User: The target is a cytoplasmic protein from Bacteroidota, possibly just one domain of it, and the binder is a nanobody.

Target sequence: MNPDILKEIITTPMPYGKYKGVMIADLPSHYLEWFSTQGFPKGKLGMLLATTFEIKTNGLQEIIDNLKSLVVSD

Starting nanobody: QLQLVESGGGLVQPGGSLRLSCEASGFTVGSAVMAWYRQAPGKQRELVAFIFTNGVTLYADSVKGRFTISRDNAKNTVYLQMNSLRPEDTAIYYCAKVGPGSGGKADYYWGKGTPVTVSS

Predicted structure:
Amino acid sequence: MNPDILKEIITTPMPYGKYKGVMIADLPSHYLEWFSTQGFPKGKLGMLLATTFEIKTNGLQEIIDNLKSLVVSD
Amino acid sequence: QLQLVESGGGLVQPGGSLRLSCEASGFTVGSAVMAWYRQAPGKQRELVAFIFTNGVTLYADSVKGRFTISRDNAKNTVYLQMNSLRPEDTAIYYCAKVGPGSGGKADYYWGKGTPVTVSS
């Protein structure tokens, strides 16, 4: 069963780096921007990071906030 | 000049299916976050689905498993396949292009809408 990628951004901690342990959805925009200039990692982590970057740069933080509410109420 | 034209709406019985189309001009659908929203009479416009530039999709809980958003970059068109339709899905369906707006909020460019009625 393939989990919902968007739910994963709020439940997956960053596995390394300055923000290790911080949920990907909570990473600072400048950190995500750095990845966008250097290239996102391959695979699932890169997909989560790139999607989170796109959400934040398009002003769609309400999607993240909505998802957090749904996960809590599950 | 940006333009979004929805089509494919109509009257359908419960349990039926419709495919909505949103043909874009003035930009490439694959380069932007695209969305479907809907608005029922007397209600606020609500999210139905997003498709992000990397192909990731998001659905409102009320439509998960029944609706599928997709795009065809060659036709510059976004689709909403709606299956197992219910009377509660009755609304005007709007296609939208999403981009950064003022104050860190999204700016939406809306299509004209296509009406969908699900009734016996």
């Amino acid at each position: 069963m393939n989990p919902d990628i968007l739910k994963e951004i709020i439940t997956t901690p960053m596995p390394y780096g300055k923000y290790k342990g911080v949920m990907i959805a909570d990473l600072p925009s400048h950190y995500l921007e750095w990845f966008s200039t250097q290239g996102f990692p391959k695979g699932k982590l890169g997909m989560l990071l790139a999607t989170t970057f796109e959400i934040k740069t398009n002003g769609l933080q309400e999607i993240i906030d909505n998802l957090k509410s749904l996960v809590v109420s599950d | 000049q940006l333009q979004l034209v929805e089509s494919g709406g109509g009257l359908v019985q419960p349990g039926g299916s419709l495919r909505l189309s949103c043909e874009a001009s003035g930009f490439t659908v694959g380069s932007a976050v695209m969305a479907w929203y809907r608005q029922a009479p007397g209600k606020q416009r609500e999210l139905v689905a997003f498709i992000f530039t990397n192909g990731v999709t998001l659905y409102a809980d009320s439509v998960k498993g029944r609706f599928t958003i997709s795009r065809d970059n060659a036709k510059n068109t976004v689709y909403l396949q709606m299956n197992s339709l219910r009377p509660e899905d009755t609304a005007i369906y709007y296609c939208a292009k999403v981009g950064p707006g003022s104050g860190g909020k999204a700016d939406y460019y809306w299509g004209k809408g296509t009406p969908v009625t699900v009734s016996s």

What is the site like?

Expert: It is mostly helical, with hydrophobic target residues such as L6, I55, L60 and I63 alongside polar T51, E54 and N58. The nanobody meets it mainly through CDR2, helped by CDR1 and CDR3. Numbering is sequential along each chain, not an antibody scheme. All structures and binding effects here are computed predictions, not measurements.

User: The first trial changes the binder's N to L at position 54, in CDR2. What happens?

Expert: Predicted affinity stays about the same, so the starting design stands. N54 hydrogen-bonds to target T51, whereas leucine only grazes target A50. That bond alone seems dispensable.

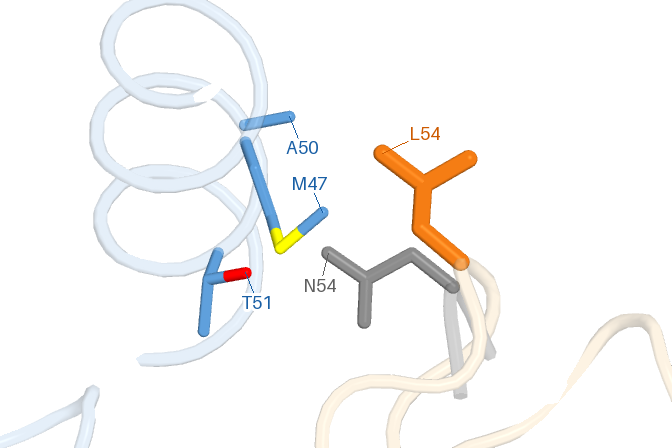
N to L at position 54, with the old side chain gray, the new one orange, and target M47, A50 and T51 blue. In every panel, a dashed line is a polar contact in that particular model; some don't hold up in repeat predictions, and the text doesn't count them.

User: What about A to G at position 32, in CDR1, with N to T at position 54?

Expert: The pair is expected to enhance affinity and becomes the best design so far. Threonine keeps the hydrogen bond to target T51 and adds packing against target A50, while binder V56 now reaches T51 too. G32 brushes target E54, where alanine has no steady contact. Neither change can take sole credit.

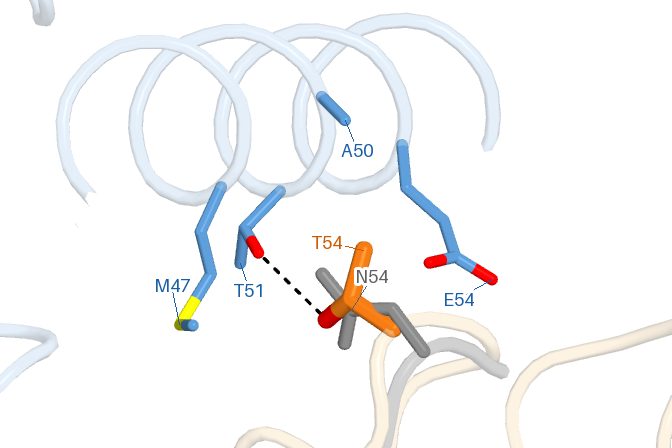
N to T at position 54, beside target M47, A50, T51 and E54.

User: And T to V at position 54?

Expert: Predicted affinity decreases, so threonine stays. Valine has a similar shape but no hydroxyl, and only skims target M47, A50 and T51. The hydrogen bond may be what seats a short, branched side chain here.

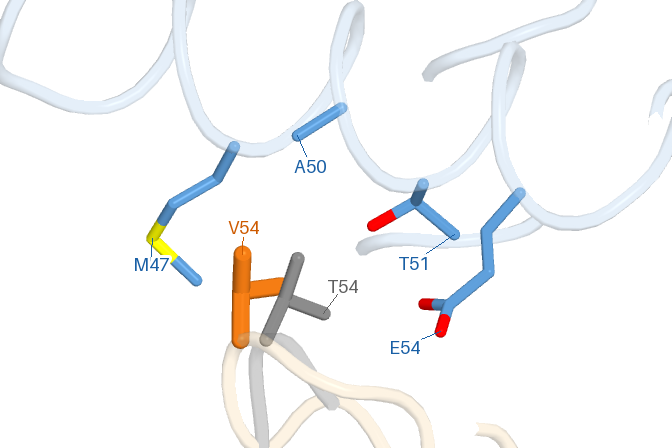
T to V at position 54, beside target M47, A50, T51 and E54.

User: How does G to A at position 104, in CDR3, fare?

Expert: It is a predicted loss. Either residue hardly reaches target G59, but binder P100 loses its packing against target N58. The loop may need glycine's flexibility.

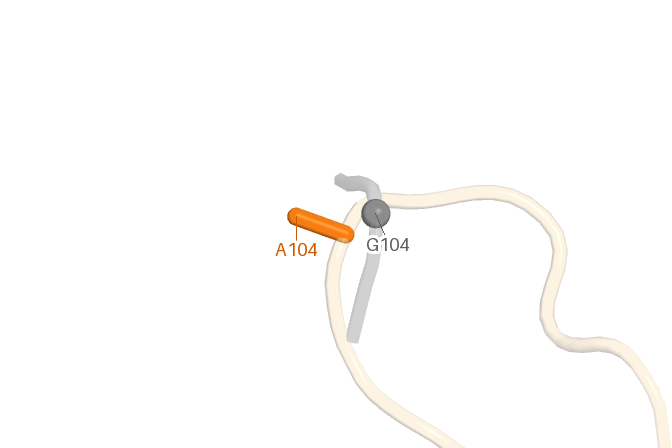
G to A at position 104, with no target residue near enough to draw.

User: Suppose V to A at position 33, in CDR1, comes with V to N at position 56, in CDR2?

Expert: Predicted affinity falls sharply, and no reliable binding arrangement emerges. V33 rests against target E54, and V56 against target I5, L6, M47 and T51. Shrinking one and making the other polar could each undermine packing.

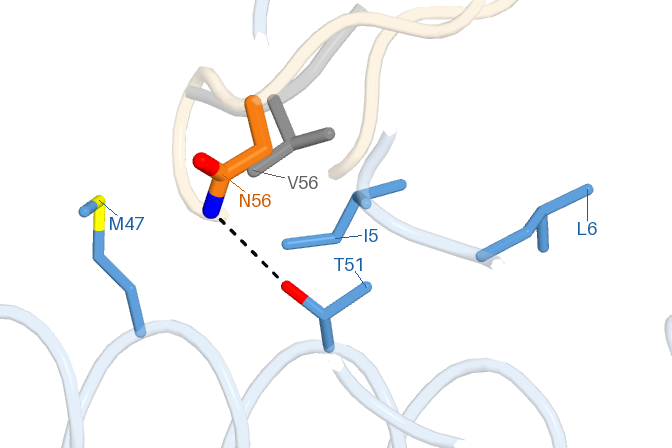
V to N at position 56, near target I5, L6, M47 and T51.

User: And V to N at position 33 with P to L at position 100, in CDR3?

Expert: This is a much poorer predicted binder, with no dependable placement on the target. The changes replace valine against target E54 and rigid proline against target N58, but their effects cannot be separated.

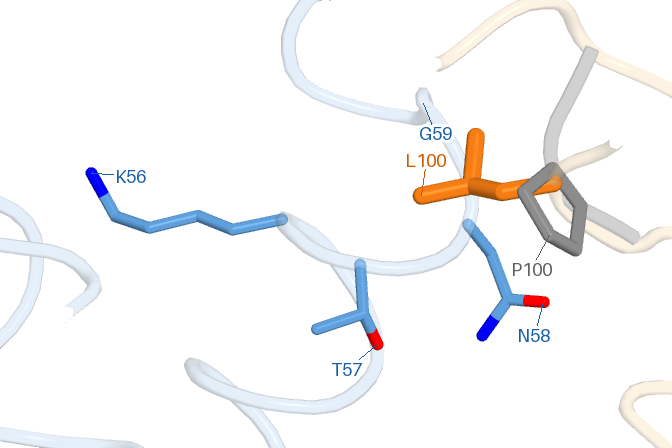
P to L at position 100, overlaid on the earlier design's pose, near target T57, N58 and G59.

User: What does F to Y at position 52, in CDR2, do?

Expert: It brings a large predicted loss. F52 lies against target T51, E54 and I55, where an added hydroxyl may be hard to accommodate. The variant cannot be placed reliably, so that explanation is tentative.

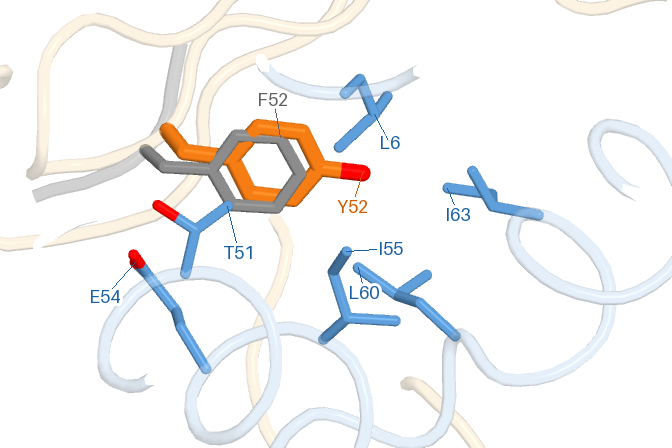
F to Y at position 52, among target L6, T51, E54 and I55.

User: How about G to S at position 99 with P to Y at position 100, both in CDR3?

Expert: Together they are expected to reduce affinity. Position 99 still just brushes target N58, while tyrosine extends proline's contact with N58 to target T57 and G59. Wider contact does not explain the loss, though replacing glycine and proline may alter the loop's preferred shape.

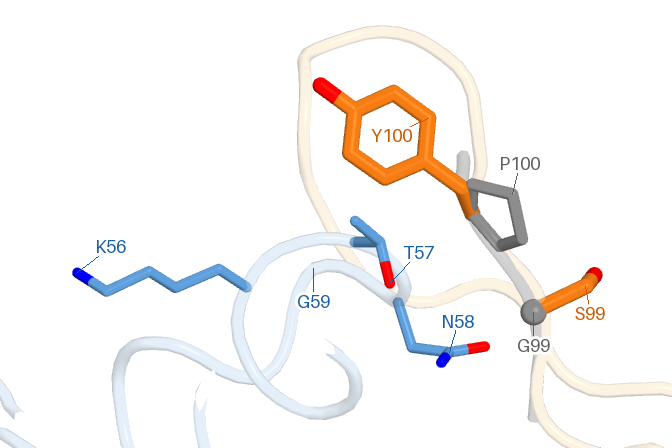
G to S at position 99 and P to Y at position 100, near target T57, N58 and G59.

User: And V to L at position 56?

Expert: Predicted affinity increases, making this the best design so far. Leucine touches the same target residues as valine: I5, L6, M47 and T51. Its longer side chain probably fills this largely hydrophobic patch more snugly.

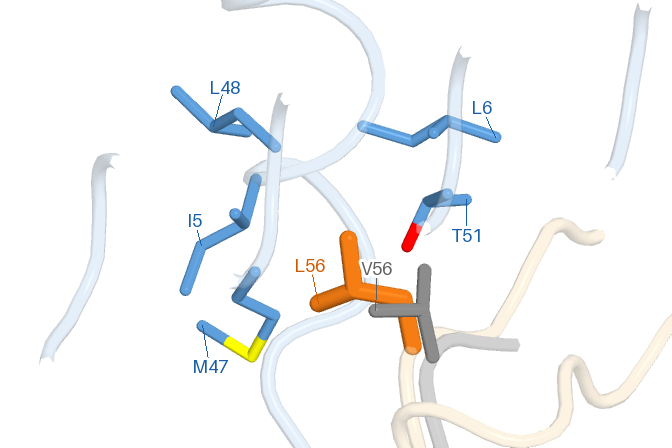
V to L at position 56, among target I5, L6, M47, L48 and T51.

User: What follows from T to R at position 53, in CDR2, with V to I at position 98, in CDR3?

Expert: The result is a poorer predicted binder. Despite its complementary charge, arginine keeps only the backbone hydrogen bond to target E54, losing threonine's side-chain bond and packing. Isoleucine meets target L60 as valine does, and binder V33 gains a backbone bond to E54. The lost threonine contacts are a plausible cause, though not an isolated one.

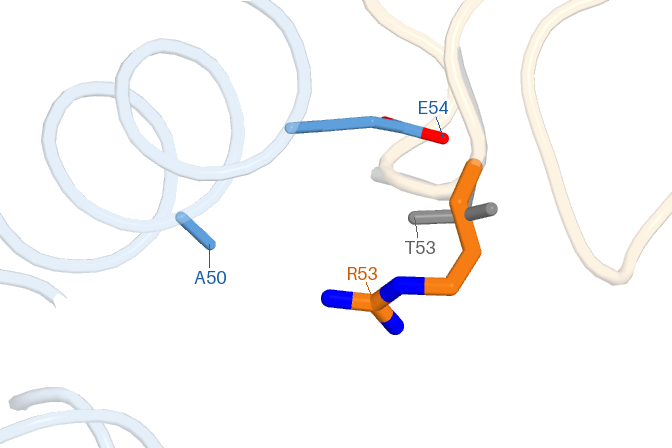
T to R at position 53, beside target A50 and E54.

User: What about P to M at position 100?

Expert: That is a predicted loss. Methionine reaches target T57 and G59 as well as N58, but binder framework residue K64 loses its salt bridge to target D4. Proline's rigidity may matter more than extra reach.

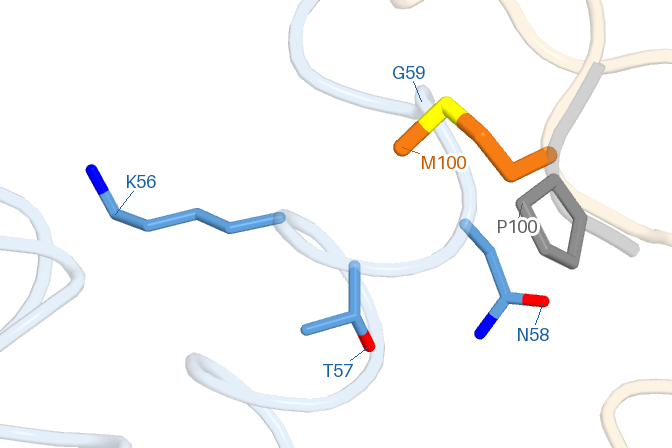
P to M at position 100, near target T57, N58 and G59.

User: And L to Y at position 58, in CDR2?

Expert: It gives a predicted gain and is now the best design so far. Tyrosine retains leucine's packing against target L6 and I63, adds target L67, and hydrogen-bonds to target N66. A ring tipped with a hydroxyl seems suited to a hydrophobic surface with a polar edge.

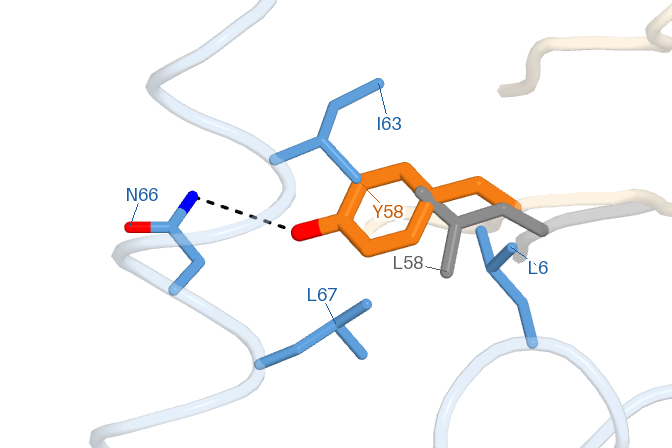
L to Y at position 58, among target L6, I63, N66 and L67.

User: How does G to I at position 32 compare?

Expert: Predicted affinity is essentially unchanged, and glycine stays. Both residues only graze target E54, although binder T54 loses contact with target M47. Position 32 appears tolerant.

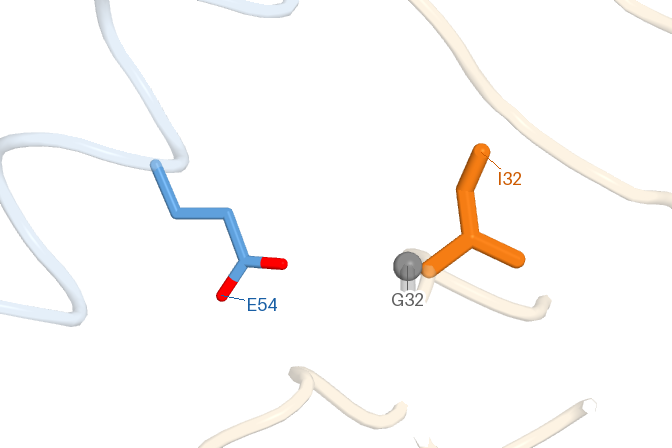
G to I at position 32, beside target E54.

User: What about V to K at position 33?

Expert: It is expected to reduce affinity greatly. Lysine keeps contact with target E54 and adds target N58, but forms no salt bridge. Binder A106 shifts its backbone hydrogen bond from target G59 to N58 and leaves target L60, while binder L47 meets target I63. The long side chain may be displacing CDR3.

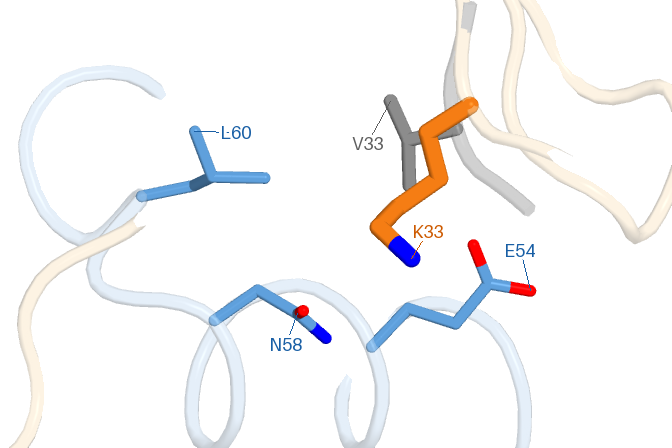
V to K at position 33, near target E54, N58 and L60.

User: And V to H at position 33?

Expert: Predicted affinity decreases steeply, with no trustworthy bound structure. A bulkier, polar ring may not fit where valine meets target E54.

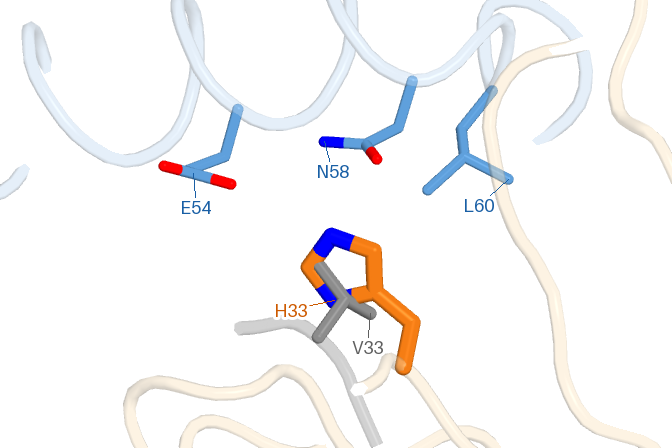
V to H at position 33, near target E54, N58 and L60.

User: Suppose V to Y at position 33 accompanies F to N at position 52?

Expert: That makes a far poorer predicted binder, whose placement is uncertain. Tyrosine may crowd valine's spot against target E54, and asparagine is unlikely to replace phenylalanine's packing against target L6, T51, E54 and I55. Either or both could be responsible.

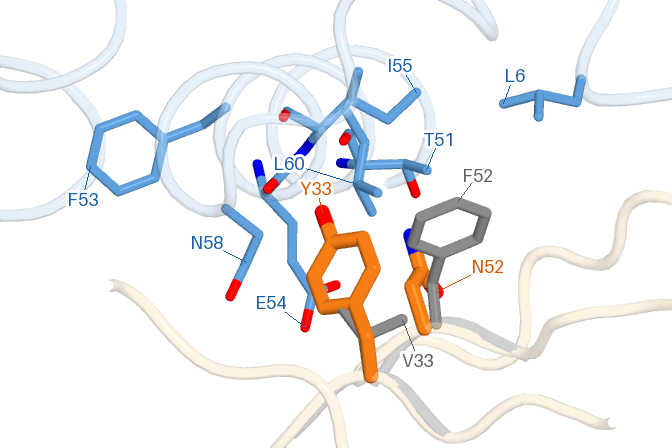
V to Y at position 33 and F to N at position 52, overlaid on the earlier design's pose, near target T51, E54, I55 and N58.

User: What happens with F to L at position 52?

Expert: The predicted loss is large. Of phenylalanine's target partners, leucine keeps only E54. Binder F50 trades target L60 for L6, binder T54 leaves target M47 and A50, and binder V33 picks up target N58. The ring seems to hold the surrounding interface in place.

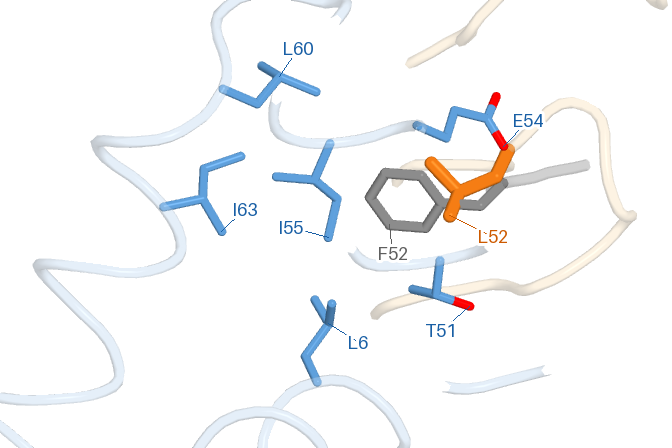
F to L at position 52, among target L6, T51, E54 and I55.

User: And F to Y at position 52, now that the binder carries L56 and Y58?

Expert: Predicted affinity decreases, though less severely than in the earlier trial. Tyrosine keeps the contacts with target L6, T51, E54 and I55, and binder L56 gains target M1. These contacts do not explain the loss, but burying a hydroxyl may be costly.

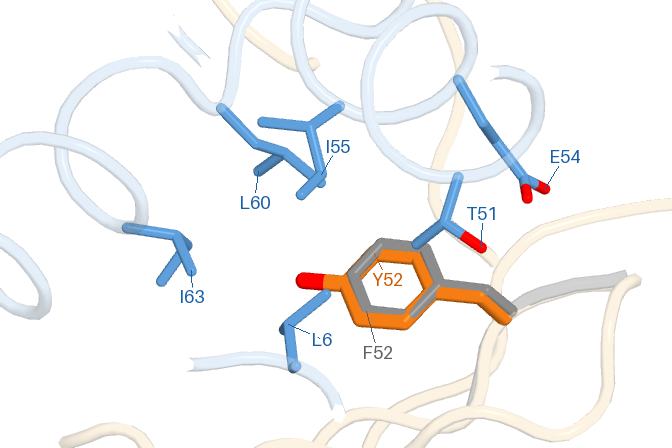
F to Y at position 52, among target L6, T51, E54 and I55.

User: How about F to W at position 50, in CDR2?

Expert: This change is expected to reduce affinity substantially. Tryptophan still meets target L60 and I63, but binder T54 loses target M47 and binder Y59 loses target P3. The larger ring may nudge CDR2 out of position.

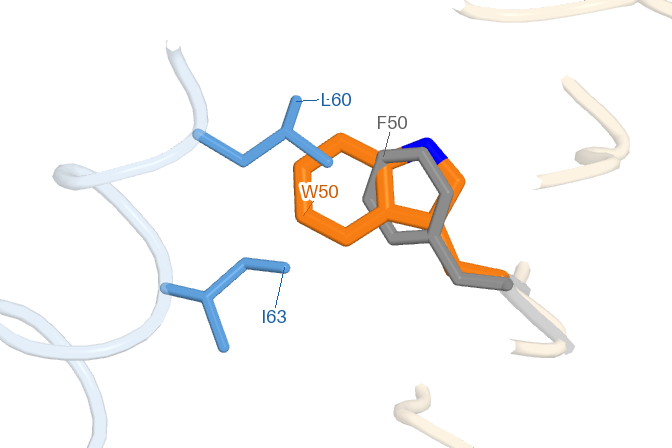
F to W at position 50, beside target L60 and I63.

User: Which design comes out best overall?

Expert: It carries A to G at position 32, N to T at position 54, V to L at position 56 and L to Y at position 58. It is a far better predicted binder than the start, with a confidently modelled interface, although its K64 sits near the like-charged target K7.

Final nanobody: QLQLVESGGGLVQPGGSLRLSCEASGFTVGSGVMAWYRQAPGKQRELVAFIFTTGLTYYADSVKGRFTISRDNAKNTVYLQMNSLRPEDTAIYYCAKVGPGSGGKADYYWGKGTPVTVSS

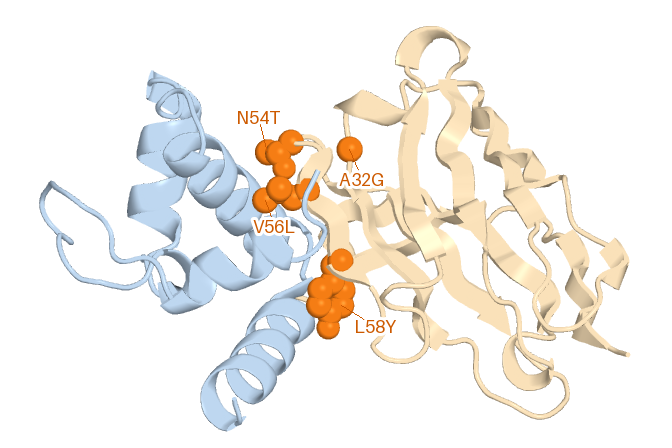
The final complex, with the target pale blue, the binder pale orange and side chains that differ from the start as orange spheres.

User: What does this target want from a binder?

Expert: The predictions favor a closely fitted, largely hydrophobic CDR2. That means phenylalanines at binder positions 50 and 52, leucine at 56 against target I5, L6 and M47, and tyrosine at 58 to span nonpolar surface and reach target N66. Threonines at 53 and 54 supply compact hydrogen-bonding partners for target E54 and T51.

Around that core, they favor valine at binder position 33, and proline at 100 and glycine at 104 in a CDR3 that lies along target N58 to L60. They argue against bulky or charged residues at 33, a larger ring at 50, and adding a hydroxyl or removing the ring at 52. Longer side chains at 100 are also disfavored, even though they touch more of the target.